Mutating a minibinder against vesicle transport protein USE1

The target was vesicle transport protein USE1 from Aculeata, possibly a single domain of it: MIEMTRLEIDIKRLLTRCELIAKDDPHKDWKLEKYILSLDDMINKLQALPSKPSKDTMMGYVKRVDFLKGVINAMKLTSPVERIVAAQSLSKNSVSTNNSSSTNITTQIHQKTIAKYNQELRAELFHTNKGNFLLRHAIKNTFIHI

The starting binder, and first template, was: PPSGADLTPEERRIRILQLQTLREIYEFLEENVAMFEAQGGPDAAQEIAQTEEFMQDVAEAMARIREELA

All structures and binding outcomes here were computed, and none was checked by experiment.

1. With tyrosine in place of the binder's Phe36 and histidine in place of Phe54, predicted binding was sharply reduced. In the template, Phe36 in helix 1 lay against the target's Gln111 and Ile114, and Phe54 in helix 2 sat among its Asn118, Leu121, Arg122, Leu125 and Phe126. No reliable pose emerged, perhaps because both replacements brought polar atoms to hydrophobic contacts.

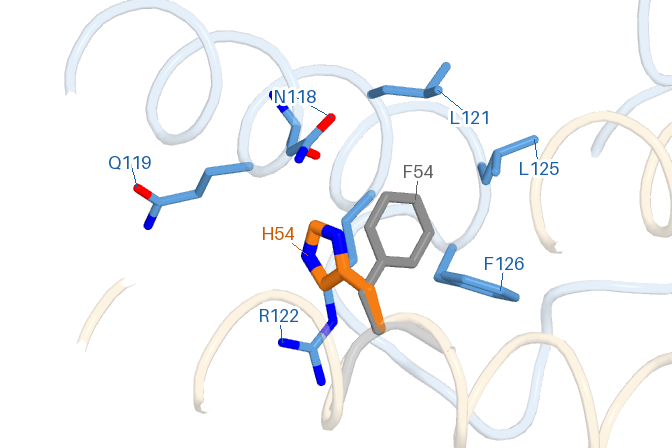
Histidine in place of Phe54, overlaid on the template's pose near target Leu121, Leu125 and Phe126, with the old side chain gray, the new one orange and target residues blue. Throughout, dashed lines are the polar contacts of just the one model drawn; the text counts only contacts that most of the models share.

2. Alanine in place of Gly40 and asparagine in place of Phe54 were strongly disfavored by the calculation. Gly40, in the loop between the helices, had made a backbone hydrogen bond to the target's Gln111. The binder could no longer be placed reliably. Small, polar asparagine probably covered the target's leucines poorly, though alanine may also have strained the loop.

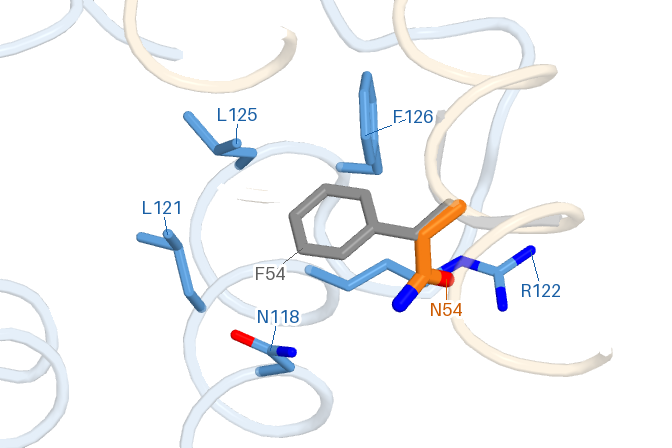
Asparagine in place of Phe54, overlaid on the template's pose near target Leu121, Leu125 and Phe126.

3. Glutamine in place of Phe28 and glutamate in place of Ala61 left predicted binding essentially unchanged. The pose shifted, and position 28 traded packing on the target's Ile84 and Phe143 for hydrogen bonds to Gln88, which it already touched. Position 61 left the target's Phe133 for Phe126 and a salt bridge with Lys130. The polar gains may have offset the lost packing, and neither mutation was kept.

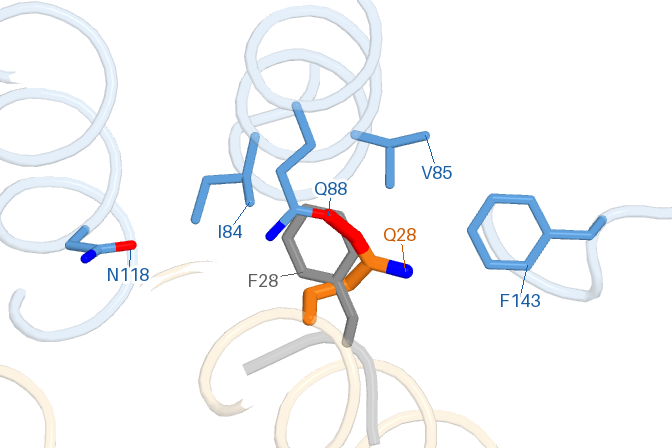
Glutamine in place of Phe28, with target Ile84, Gln88 and Phe143.

4. The next design had lysine in place of Leu22 and arginine in place of Ala44, and the predicted effect was strongly negative. The original residues only grazed the target's Phe133 and Gln111, respectively. Such light contacts did not explain why the model failed to settle on a pose.

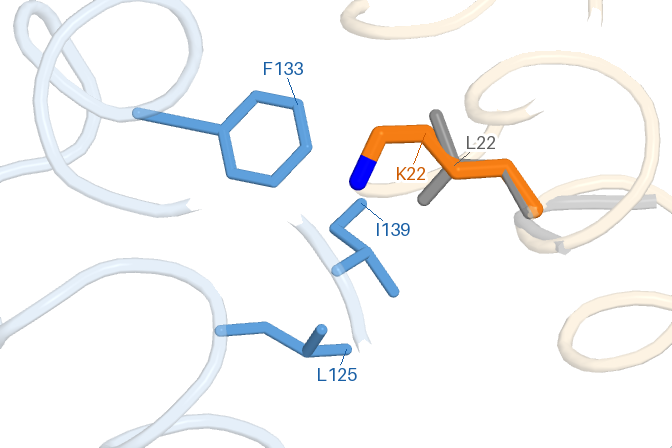
Lysine in place of Leu22, overlaid on the template's pose near target Leu125, Phe133 and Ile139.

5. Arginine in place of both Gln20 and Glu68 was predicted to be tolerated. Neither position touched the target consistently before or after, which probably left room for the charge changes. Elsewhere, Met35 picked up the target's His110 and Glu47 lost its Ala115. The template was retained.

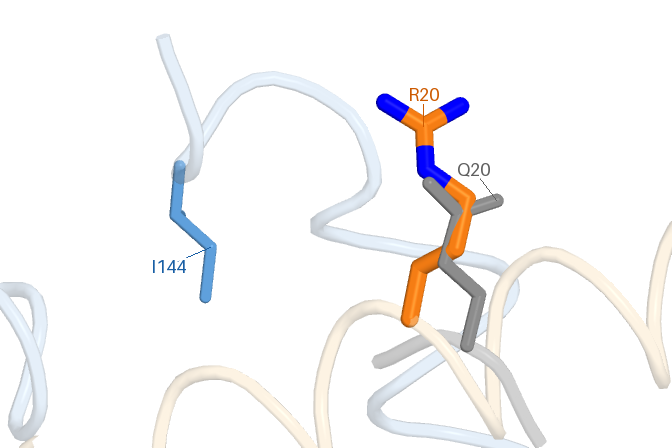
Arginine in place of Gln20, with target Ile144.

6. Isoleucine in place of Leu17 and methionine in place of Phe36 made no real difference to predicted binding. Met36 held on to the target's Ile114 but not Gln111, suggesting that a flexible hydrophobic side chain could do part of the ring's job. Ile17 brushed the target's Leu135 and Arg136, which also gained contacts from binder Thr21 and Ile14, respectively. Neither mutation went forward.

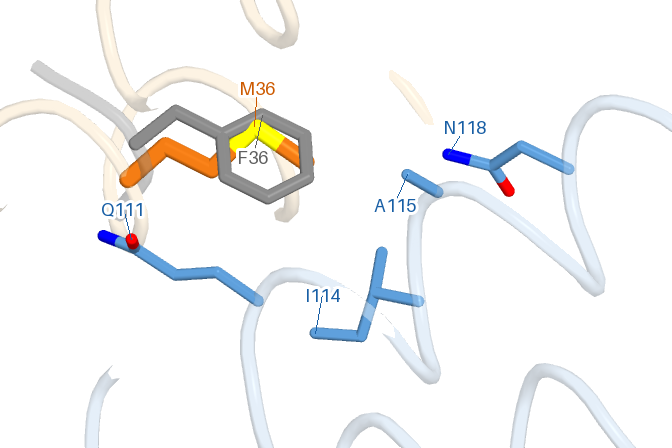
Methionine in place of Phe36, with target Gln111 and Ile114.

7. Phenylalanine in place of Leu22 and tyrosine in place of Glu24 were neutral in the calculation. Phe22 reached the target's Phe126 and Leu135, while position 24 moved from its Ile144 to Phe143 and Ile146. Both helix 1 rings found hydrophobic partners, yet this brought no net gain, and the template stayed.

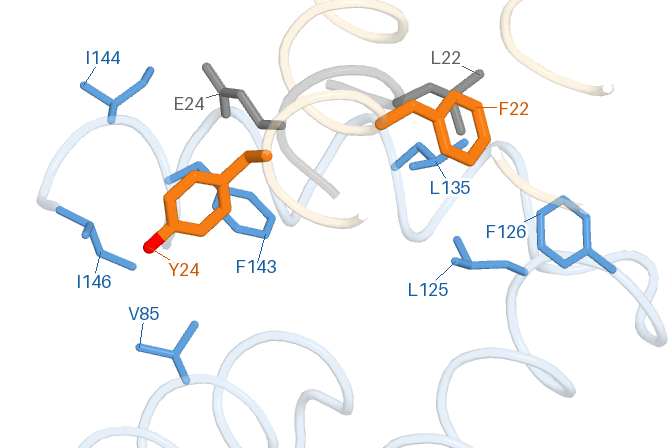
Phenylalanine in place of Leu22 and tyrosine in place of Glu24, with target Phe126, Leu135, Phe143 and Ile146.

8. Lysine in place of Glu53 and alanine in place of Val58 were predicted to be very damaging. Glu53 had formed a salt bridge with the target's Arg122, and Val58 had rested on its Phe126. The binder adopted another pose, with Lys53 lacking a steady partner and Ala58 just reaching the target's Val81. Charge repulsion, lost hydrophobic bulk or both could have dislodged helix 2.

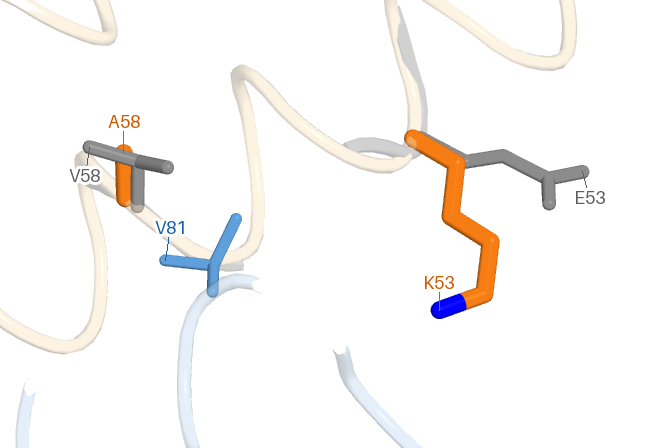
Lysine in place of Glu53 and alanine in place of Val58, with target Val81 and the template overlaid on the new pose.

9. With valine in place of Thr21 and tyrosine in place of Phe54, predicted binding was greatly reduced. Thr21 had contacted the target's Ile139, a reasonable partner for valine too. Suspicion for the lack of a dependable pose therefore fell more on the tyrosine hydroxyl, which may have been hard to bury near the target's leucines.

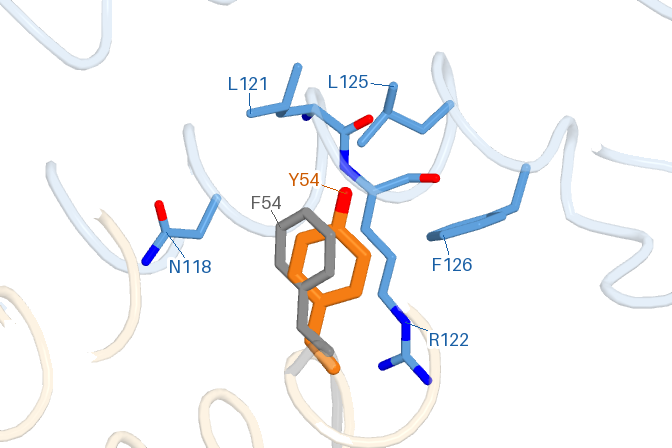
Tyrosine in place of Phe54, overlaid on the template's pose near target Leu121, Leu125 and Phe126.

10. Phenylalanine in place of Asn32, asparagine in place of Asp43 and lysine in place of Ala44 had a strongly negative predicted effect. Asn32 had hydrogen-bonded to the target's Asn118, which a phenyl ring cannot do. In the resulting, different pose, Phe32 only skimmed the target's Arg136, and positions 43 and 44 had no lasting contacts. The lost hydrogen bond was one plausible cause.

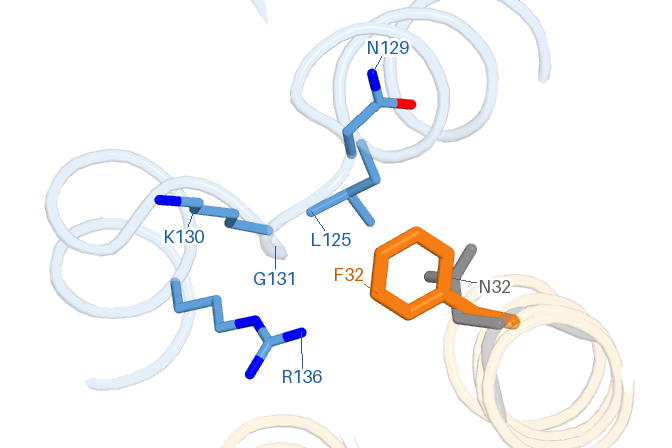
Phenylalanine in place of Asn32, with target Arg136 and the template overlaid on the new pose.

11. Tyrosine in place of both Phe28 and Phe54 was heavily disfavored by the calculation. Each mutation added a hydroxyl to a packed ring, and no trustworthy pose remained. Position 28 had accepted polar glutamine in design 3, so position 54 seemed the likelier problem.

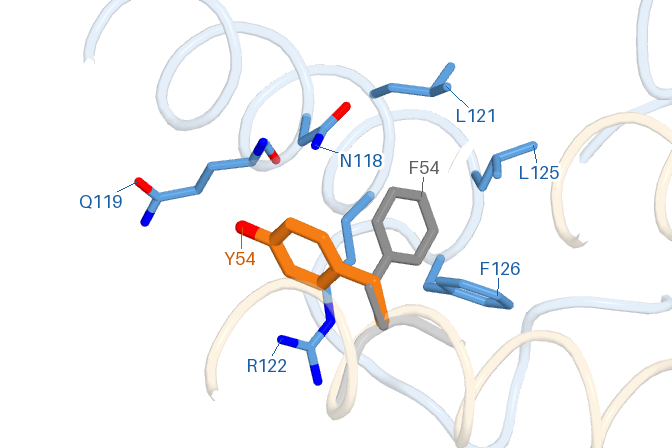
Tyrosine in place of Phe54, overlaid on the template's pose near target Asn118, Leu121 and Arg122.

12. Tyrosine in place of Phe54, valine in place of Ile65 and alanine in place of Glu68 reduced predicted binding severely. The pose was again uncertain. Ile65 had only brushed the target's Phe133 and Glu68 had no steady partner, which again pointed toward Tyr54.

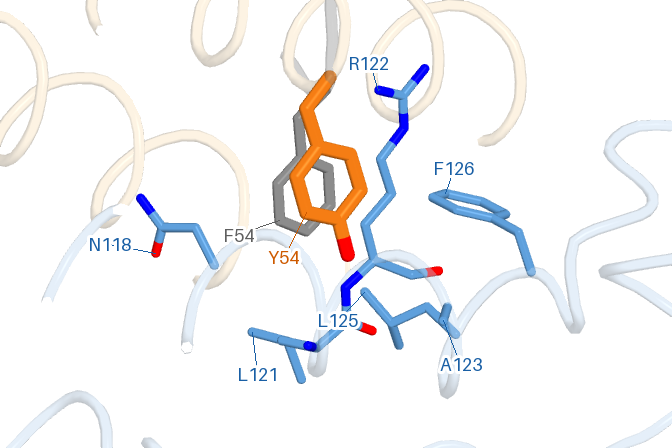
Tyrosine in place of Phe54, overlaid on the template's pose near target Arg122, Leu125 and Phe126.

13. Methionine in place of Glu31, serine in place of Glu53 and tyrosine in place of Phe54 were predicted to be highly damaging. Glu31 had been marginal, near the target's Gln88, but the other mutations removed an acidic partner of the target's Arg122 and altered the neighboring ring. No convincing pose was found, as with every replacement of Phe54, although none was tested alone.

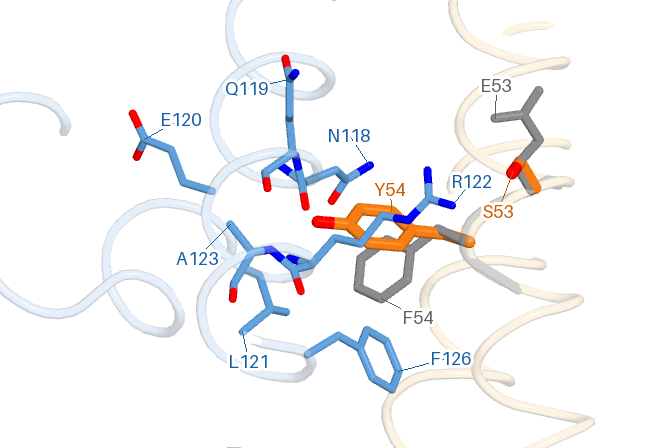
Serine in place of Glu53 and tyrosine in place of Phe54, overlaid on the template's pose near target Arg122 and Phe126.

14. With lysine in place of Gln18 and threonine in place of Gln50, predicted binding was about the same. Lys18 came just within reach of the target's Phe133, and Thr50 grazed its Arg122 as glutamine had. Both positions appeared peripheral in this template, which was retained.

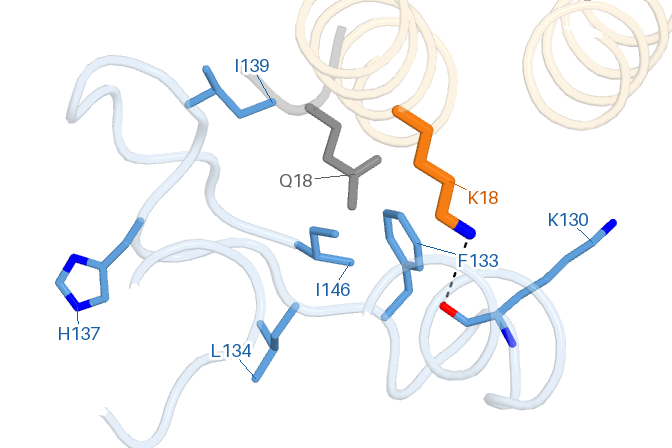
Lysine in place of Gln18, with target Phe133 and Ile139.

15. Leucine in place of Asn32, tyrosine in place of Gly40 and alanine in place of Asp57 were strongly disfavored by the calculation. The original residues had supplied hydrogen bonds to the target's Asn118 and Gln111 and a salt bridge to its Arg122, respectively. Removing two polar side chains while adding bulk to the loop left no credible pose, and any of these could have contributed.

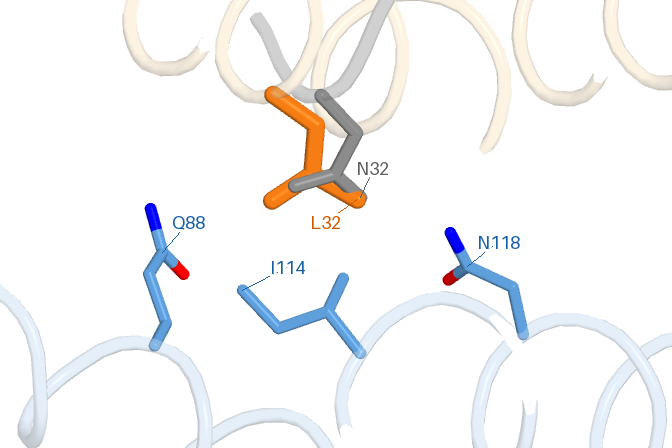
Leucine in place of Asn32, with target Gln88, Ile114 and Asn118.

16. With tyrosine in place of Glu47 and glutamate in place of Asp57, predicted binding was improved. Glu47 had packed only against the target's Ala115, whereas Tyr47 also covered Gln111 and Lys112. Glu57 preserved the salt bridge to the target's Arg122 and the contact with Phe126. The broader ring or the longer acid may have fitted better, and this design became the template.

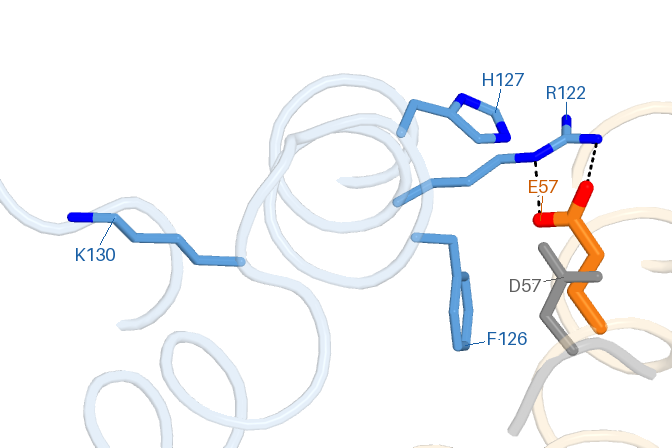
Glutamate in place of Asp57, with target Arg122 and Phe126.

17. Lysine in place of both Arg13 and Phe28, with isoleucine in place of Met35, was predicted to be advantageous over the new template. Position 13 still had no steady contact. Lys28 packed on the target's Val85 rather than Ile84 and made a backbone hydrogen bond to Gln88. Ile35 kept the target's Ile114 and exchanged His110 for Gln88. Binder Ile25, Glu31 and Gln39 gained contacts with the target's Leu121, Gln88 and His110, respectively, while Tyr47 lost Lys112. A closer fit along helix 1 may have been responsible, and all three mutations were kept.

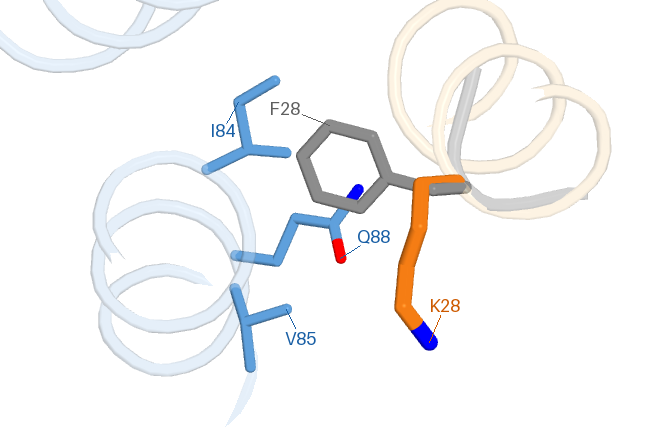
Lysine in place of Phe28, with target Ile84, Val85 and Gln88 and the template overlaid on the new pose.

Design 17, which also carried Tyr47 and Glu57, was the best overall, with a confidently modelled interface and predicted binding far above the start: PPSGADLTPEERKIRILQLQTLREIYEKLEENVAIFEAQGGPDAAQYIAQTEEFMQEVAEAMARIREELA

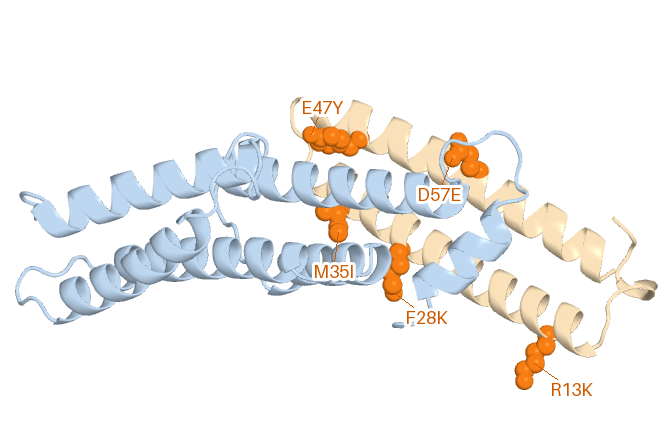
The final complex, with the target pale blue, the binder pale orange and side chains that differ from the start as orange spheres.

The predictions favored phenylalanine at binder position 54, against the target's Leu121, Leu125 and Phe126, with acids at 53 and 57 for its Arg122. They also favored Asn32 hydrogen-bonding to the target's Asn118, hydrophobic side chains at 35 and 36 over its Ile114, and Gln39 and Gly40 bonding to its Gln111. Tyrosine suited position 47, beside the target's Ala115, and position 28, beside its Gln88, accepted glutamine or lysine.

The mutations to avoid, judging only from combinations, were polar replacements of Phe54 (even tyrosine), loss of either acid, hydrophobic residues at 32, anything larger than glycine at 40 and positive charge at 44. Designs with Lys22 or Ala58 were also strongly disfavored by the calculation.